# Designing an antibody against a head-closure protein

How does an antibody hold a surface that is part oily and part charged? The site on this head-closure protein mixes aromatic rings, acids and lysines across strands and loops. A binder must cover the rings while replacing the hydrogen bonds that polar groups lose when water leaves.

Target sequence: MAVKQYPYKLKALIHSEGYFDQSTAEWTGGTSEWVDFGFCRDEGSTSKKQTEDGEFYIQTSVIYAPKSIKNIDKGTKVQVWDGDALRLEGNVVNFVKDQLHARIWL

Starting antibody Fv: VH: QVQLVQSGAEVKKPGASVKVSCKASGYTLTDYITNWVRQATGQGLEWMGGMYPSIGLKGYAQKFQGRVTMTTNTAISTAYMELSSLRSEDTAVYYCVRQDPYDDDDEYVNRFDPWGQGTLVTVSS VL: QSVLTQPPSASGTPGQRVTISCSGSSSFMSSSYVSWYQQLPGTAPKLLIYSNNKRASGVPDRFSGSKSGTSASLAIGGLQSEDEADYYCAATDIGRLLPYVFGGGTRLTVL

Computed backbone of the complex, before any changes:
């Protein structure tokens, strides 16, 4: 009996062939293309946060992928697909590799 | 042994093009970012651009817009930088350098190691 | 002009500690990792420090790096005559992989 650890597809919008102005620290030009980054699994989570004003809940999305995944820039738009169904779209807030997985927060 | 070996020195006339090669050994070229950095005599280091073939990423310094192209031939583990419409101020030593992408234990994105030996390009009439 | 600023020169005597600064805008520095390179005359640059404060393999522990706010620093303790070289800071945005920005360089003289 096989259970897919990474049942979905991860795509990232990669901007390439651009020009960087080192005096303004800004990119110009180039094109963007959706690039297949392999298989993944997205999970939502809700965390409780305590503040002086009381407690509230923060929702986050986390994408898990194999450690072999190539790096994805902070701010990169990504999508998670189940076949033809879009599950999730967002911009990368953090990208971390650990002992078992790469983890991508949105 | 991780190593980058560049093509030999070139002398060019203004308006010509130059294509510098950079042969990688001891690692898989497409798993790393290859950057090109130049240095005119008595001047500082100047980033020209870089590419990461595994994800199709390329970027160039705006100063070289329209004149620079970076490519690879993965079959022979070689990166190339081509600079066209050469001017006398393009006289410089041109370096290729490996940039280690992020891995799961350390941050390597700003680790430029190793450097090629450099290729002197002289542009004179 | 580079977004990273270094003093054009620095000096010290053998045994002293010398610090070379590298500064940039608050927004750029807060989102960047800084590295440091040594360039001896007539040679390719050599990596000293990466990821703000990590020494490259084979670099003596008298070389150290730090980053705080809008500034990064390379410190060289126990200064030796062979430390006379040009030193460059460089930075790239955390997680973007490109671009790679160099400071203007600092020429260190050992008196």
């Amino acid at each position: 009996m096989a259970v897919k650890q990474y049942p979905y597809k991860l795509k990232a919008l990669i901007h390439s062939e651009g020009y960087f102005d080192q005096s303004t620290a800004e990119w110009t030009g180039g094109t963007s293309e959706w690039v297949d980054f392999g298989f993944c699994r997205d999970e939502g989570s809700t965390s409780k946060k305590q503040t002086e004003d009381g407690e509230f809940y923060i929702q986050t999305s986390v994408i898990y992928a194999p450690k072999s995944i190539k790096n994805i820039d902070k701010g990169t738009k990504v999508q998670v697909w189940d076949g033809d169904a879009l599950r999730l779209e967002g911009n990368v807030v953090n990208f971390v590799k650990d002992q078992l997985h790469a983890r991508i927060w949105l | 042994q991780v190593q980058l070996v560049q093509s030999g020195a070139e002398v060019k006339k203004p308006g010509a093009s130059v294509k510098v090669s950079c042969k990688a050994s001891g690692y898989t070229l497409t798993d790393y970012i290859t950057n090109w950095v130049r240095q005119a005599t008595g001047q500082g280091l100047e980033w020209m651009g870089g590419m990461y073939p595994s994800i199709g990423l390329k970027g160039y310094a705006q100063k070289f817009q329209g004149r620079v192209t970076m490519t690879t031939n993965t079959a022979i583990s070689t990166a190339y930088m081509e600079l066209s419409s050469l001017r006398s101020e393009d006289t410089a030593v041109y370096y290729c350098v490996r940039q280690d992408p992020y891995d799961d234990d350390d941050e390597y994105v700003n680790r430029f190691d190793p450097w090629g030996q450099g290729t002197l390009v002289t542009v004179s009439s | 002009q580079s977004v990273l600023t270094q003093p054009p020169s620095a000096s010290g005597t053998p045994g002293q500690r010398v610090t070379i600064s590298c500064s940039g805008s608050s927004s750029f520095m807060s989102s960047s990792y800084v590295s440091w390179y040594q360039q001896l005359p007539g040679t390719a640059p050599k990596l000293l420090i990466y990821s703000n404060n990590k020494r490259a393999s084979g670099v003596p522990d008298r070389f150290s790096g730090s980053k705080s706010g809008t500034s990064a620093s390379l410190a060289i303790g126990g200064l030796q005559s062979e430390d006379e070289a040009d030193y460059y800071c460089a930075a790239t945005d955390i997680g973007r992989l490109l671009p790679y920005v160099f400071g203007g360089g600092t020429r260190l003289t050992v008196l």

Every structure and binding effect here is a computational prediction, not a measurement. HC and LC mark the binder's heavy and light chains, each numbered sequentially, and residues without a chain label belong to the target. Each round mutates the reference, the best design so far, and is compared with it.

## Round 1: HC G56E + L57P

The predicted change in binding for HC G56E + L57P is a decrease. In CDR-H2, the backbone of HC G56 hydrogen-bonds to S16, while HC L57 grazes I14, H15 and S16. The variant cannot be placed reliably on the target. Losing glycine or adding proline could distort the loop, but their effects cannot be separated.

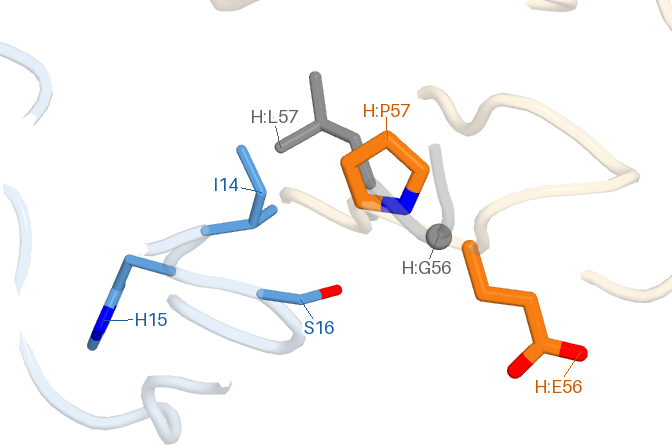
HC G56E + L57P laid onto the earlier pose near I14, H15 and S16, with old side chains gray, new ones orange and target residues blue. Here and below, any dashes link polar atoms that lie close in one sampled model; the text follows the consensus of the predictions, so the two can differ.

## Round 2: HC Y102T

HC Y102T is likely a setback. This CDR-H3 tyrosine rests against N71, F95 and K97, and with threonine the binding arrangement becomes uncertain. A short side chain probably cannot cover the same surface.

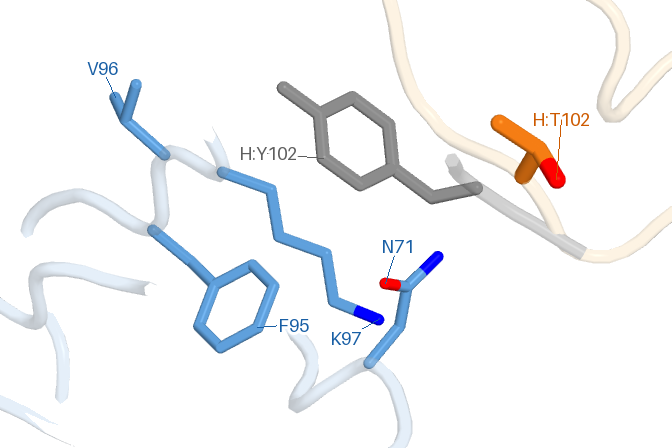
HC Y102T beside N71, F95, V96 and K97.

## Round 3: LC G95R

The LC G95R variant is predicted to lose affinity. The glycine, in CDR-L3, skims I72, D73 and K74. Arginine yields no dependable model of the complex, though its bulk or its positive charge near K74 may be the trouble.

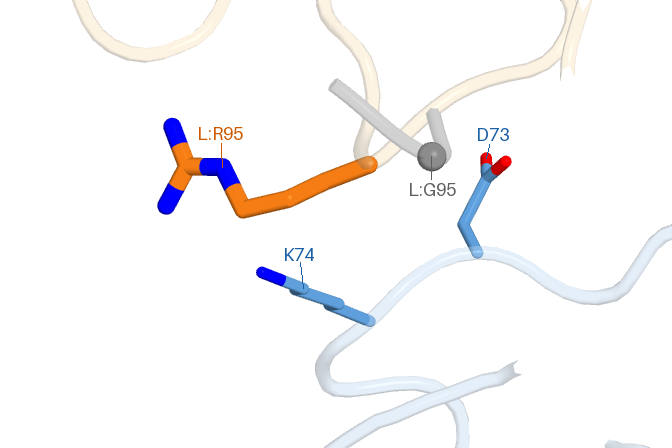
LC G95R beside D73 and K74.

## Round 4: HC D31K

For HC D31K, computed binding goes down. The CDR-H1 aspartate forms a salt bridge with K70. The variant's position is unresolved, but reversing the charge presumably turns attraction into repulsion.

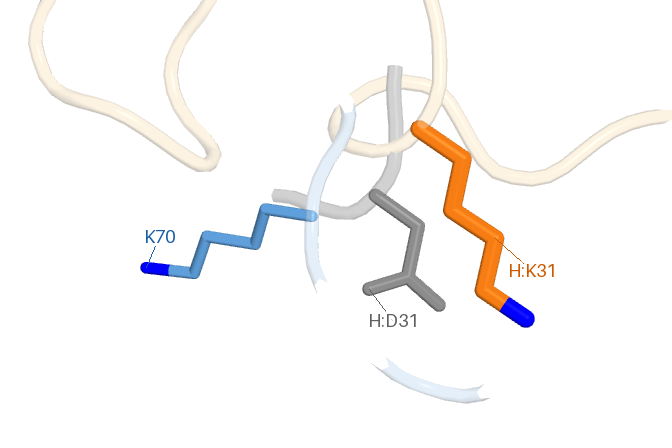
HC D31K beside K70.

## Round 5: HC K58H

HC K58H is probably a step back. This CDR-H2 lysine makes backbone hydrogen bonds with S16 and E17, lies along E17 and pairs with its charge. Histidine, shorter and mostly neutral, seems a poor substitute, and no trustworthy pose emerges. The starting design is still the reference.

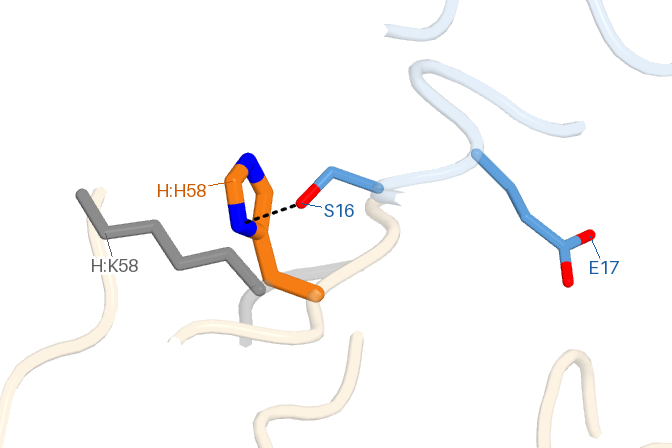
HC K58H beside S16 and E17.

## Round 6: LC L97S

The LC L97S variant gains a great deal of predicted affinity. The CDR-L3 leucine leans on N71 and hydrogen-bonds to D73 through its backbone. Serine gives up the N71 contact, keeps the backbone bond and adds a side-chain bond to D73. Nearby, the backbone of LC I94 now bonds to K74.

A small hydroxyl appears to suit this acidic neighbor better than a hydrocarbon does. This variant becomes the reference.

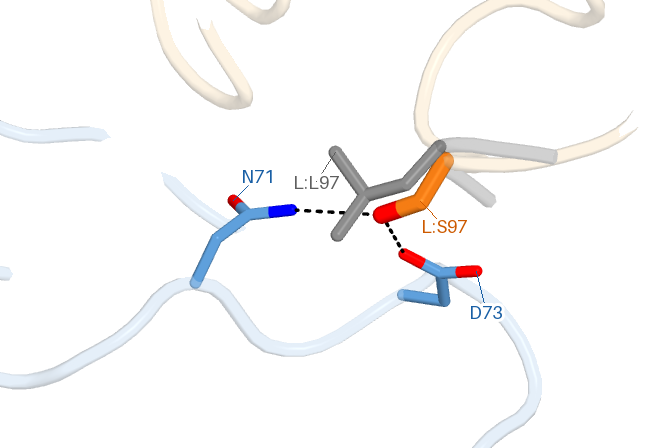
LC L97S beside N71 and D73.

## Round 7: LC I94K + S97L

The modelled effect of LC I94K + S97L is weaker binding. LC K94 loses the backbone bond to K74, and the restored leucine retains only its backbone bond to D73. HC Y102 gains a bond to the I69 backbone, evidently without compensating. The result agrees with round 6, although either mutation could contribute.

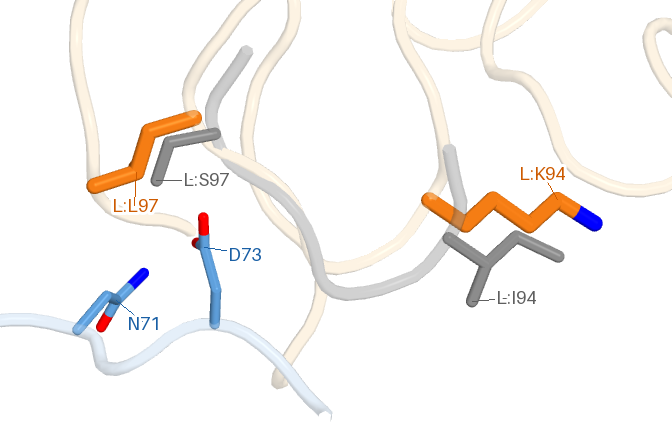
LC I94K + S97L beside N71 and D73.

## Round 8: LC P99G

LC P99G is likely a wash. The CDR-L3 proline sits against F20 and W27, which glycine only brushes, and the LC I94 bond to K74 disappears. Meanwhile HC W47 settles against F20 and the LC Y100 backbone bonds to Q22, perhaps offsetting the losses. The reference keeps its proline.

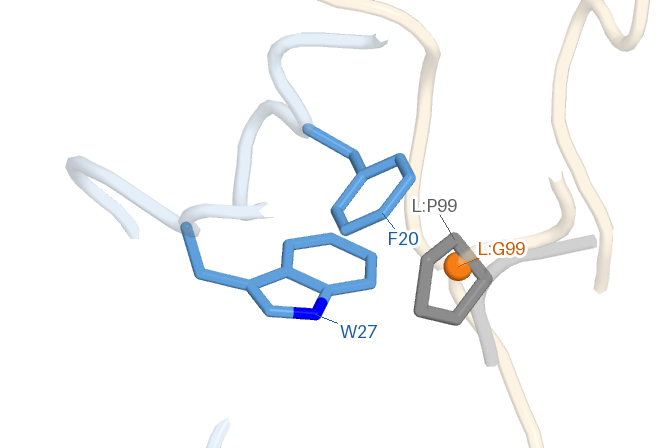
LC P99G beside F20 and W27.

## Round 9: LC S97Y

The LC S97Y variant is expected to lose affinity. Tyrosine lies against D73 and bonds to the N71 backbone, but serine's hydrogen bonds to D73 are gone. So are the bonds from HC Y52 to N71 and LC I94 to K74. A hydroxyl apparently helps here when held close to the backbone.

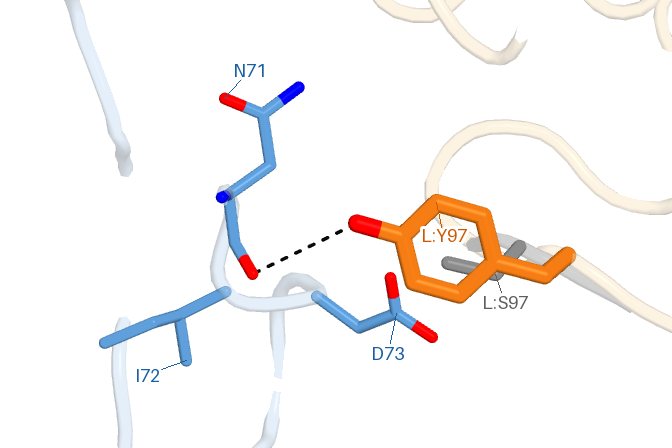
LC S97Y beside N71, I72 and D73.

## Round 10: HC L57Y + LC G95Y

The predicted change for HC L57Y + LC G95Y is a large decrease in binding. In the reference, HC L57 contacts I14, and LC G95 shares a main-chain hydrogen bond with K74. The variant finds no convincing placement. Either new ring might crowd the interface.

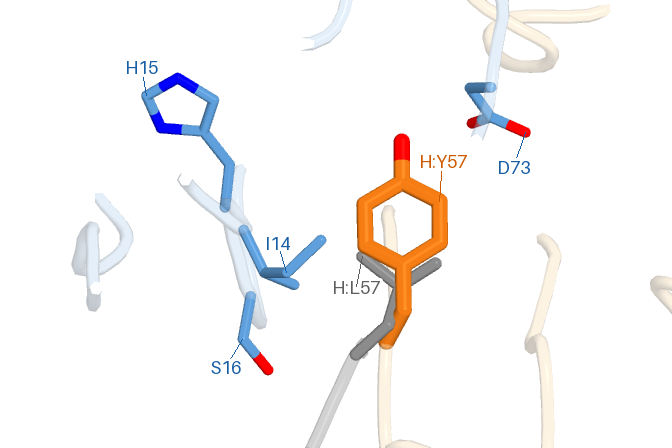
HC L57Y, with I14, H15, S16 and D73 drawn.

## Round 11: LC P99I

LC P99I is likely a major setback. Isoleucine still meets F20 and W27, while HC W47 gains contact with F20 and HC D106 with K97. The contacts do not explain the loss. Since glycine is tolerated, the loop may have difficulty accommodating a branched side chain.

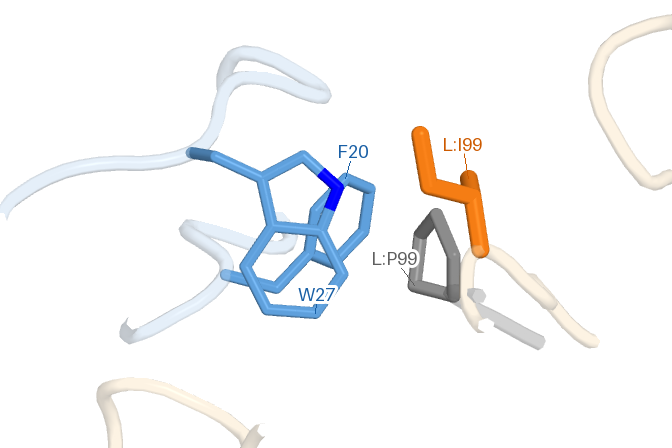
LC P99I beside F20 and W27.

## Round 12: HC K58Q + P101S

The HC K58Q + P101S variant loses much of its computed affinity. Glutamine still touches and hydrogen-bonds to E17, but the salt bridge and the backbone bond to S16 vanish. In CDR-H3, serine loses proline's slight contact with N71, while elsewhere HC Y52 meets K70. The lost charge or a looser loop could be responsible.

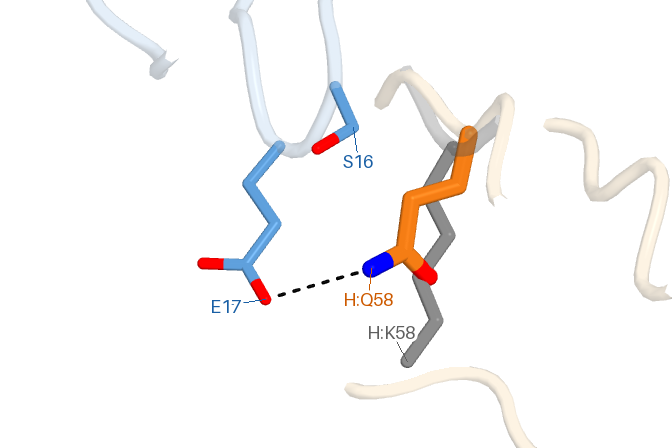
HC K58Q beside S16 and E17.

## Round 13: LC D93P + R96Q

For LC D93P + R96Q, predicted binding increases. LC D93 gives up a salt bridge with K74, proline makes no lasting contact, and the LC I94 bond to K74 goes too. However, where arginine only grazes D73 and K74, glutamine lies against D73 and bonds to the K74 backbone.

That closer fit or a stiffer CDR-L3 may outweigh the losses, but neither mutation is tested alone. Both enter the reference.

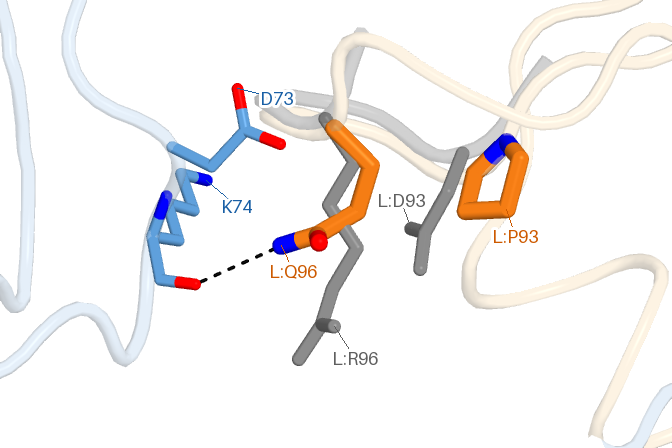
LC D93P + R96Q beside D73 and K74.

## Round 14: LC G95K

LC G95K is probably a change for the worse. Lysine preserves the main-chain bond with K74 and adds bonds to N94 and the F95 backbone. HC Y52 gains contact with K70 and HC Y102 with F95, while HC Y108 leaves N71. These mostly added contacts do not account for the outcome. Together with round 3, it suggests that a long, positive side chain fits poorly here.

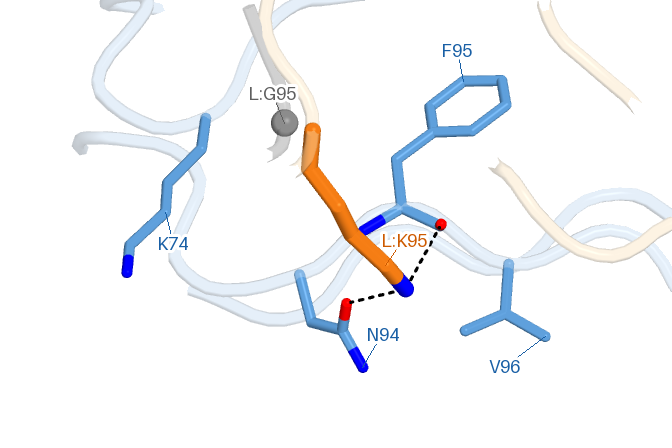
LC G95K beside K74, N94, F95 and V96.

## Round 15: LC Y100W

The LC Y100W variant is predicted to gain affinity. Neither ring at this CDR-L3 position holds a steady contact with the target. Instead, HC Y108 in CDR-H3 shifts from N71 onto K74, N94 and F95. Tryptophan may therefore act indirectly, by repositioning the neighboring loop. The mutation is carried forward.

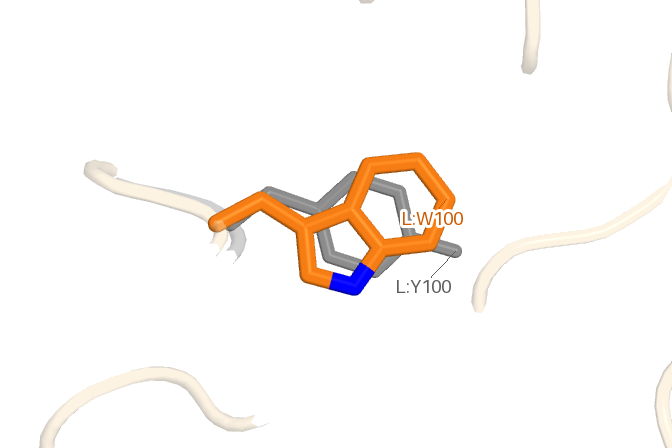
LC Y100W, with no target residue close enough to draw.

## Round 16: HC L57T

The computed effect of HC L57T is a steep fall in binding. Leucine nestles against I14 and S16, whereas threonine hardly reaches them. Farther away, HC Q62 loses its bond to T28, and HC Y108 trades its hold on I72 and K74 for contact with N71 and a bond to D73. Leucine's nonpolar reach may help seat the whole heavy chain.

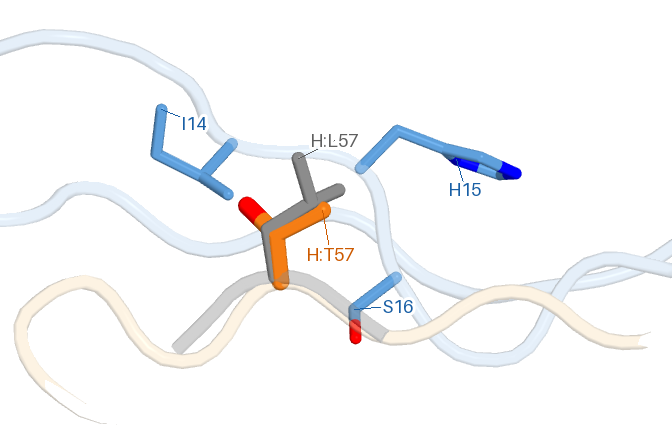
HC L57T beside I14, H15 and S16.

## Round 17: HC Y108R

HC Y108R likely makes little difference. Tyrosine bonds to the I72 and K74 backbones and covers D73, K74, N94 and F95. Arginine instead touches N71 and forms a salt bridge with D73, while HC L57 loses contact with S16. Charge pairing seems roughly to replace the ring's contribution, and the reference is unchanged.

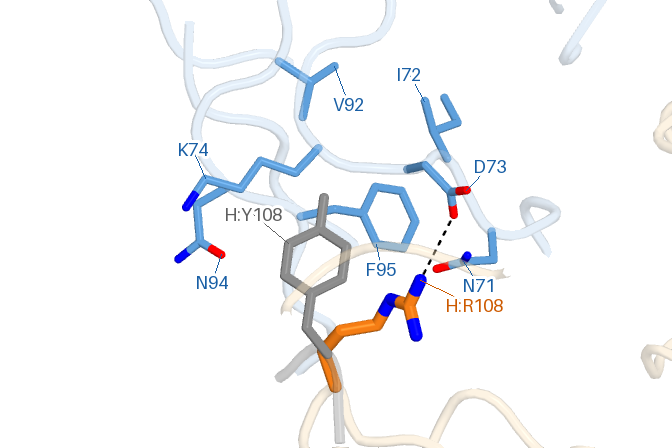
HC Y108R beside N71, I72, D73, K74, V92, N94 and F95.

## What this target wants

The best design is the round 15 variant, carrying LC D93P + R96Q + L97S + Y100W, all in CDR-L3. It is predicted to bind far better than the start, with a confidently modelled interface.

Final sequence: VH: QVQLVQSGAEVKKPGASVKVSCKASGYTLTDYITNWVRQATGQGLEWMGGMYPSIGLKGYAQKFQGRVTMTTNTAISTAYMELSSLRSEDTAVYYCVRQDPYDDDDEYVNRFDPWGQGTLVTVSS VL: QSVLTQPPSASGTPGQRVTISCSGSSSFMSSSYVSWYQQLPGTAPKLLIYSNNKRASGVPDRFSGSKSGTSASLAIGGLQSEDEADYYCAATPIGQSLPWVFGGGTRLTVL

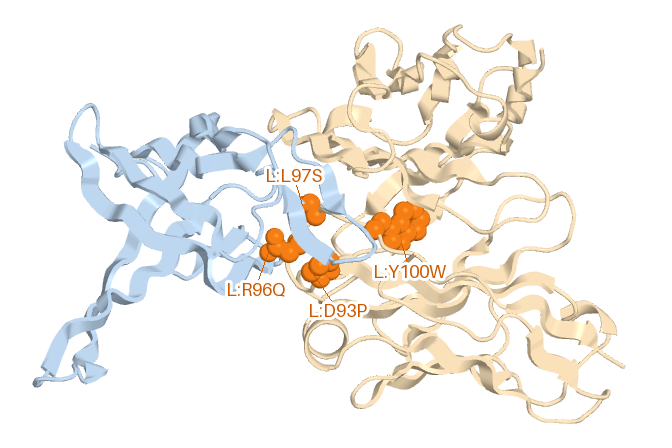
The final complex, with the target pale blue, the binder pale orange and side chains that differ from the start shown as orange spheres.

At D73 and K74, the predictions favor close hydrogen bonding: a small hydroxyl at LC 97, glycine at LC 95, and LC Q96 together with LC P93. Tryptophan at LC 100 appears to support the interface indirectly, and HC 108 accepts tyrosine or arginine.

Elsewhere they favor an acid at HC 31 facing K70, leucine at HC 57 against I14, lysine at HC 58 beside E17, and tyrosine at HC 102 against K97. Framework residues HC Y60 and HC Q62 hold the strand around Y19 and F20, while LC L98, LC P99 and LC V101 cover F20 and W27, although only LC 99 is varied among these.

The predictions argue against long, positive side chains at LC 95, bulk at LC 97, isoleucine at LC 99, charge reversal at HC 31, histidine at HC 58, and threonine at HC 57 or HC 102. Additional contacts alone do not ensure better predicted binding.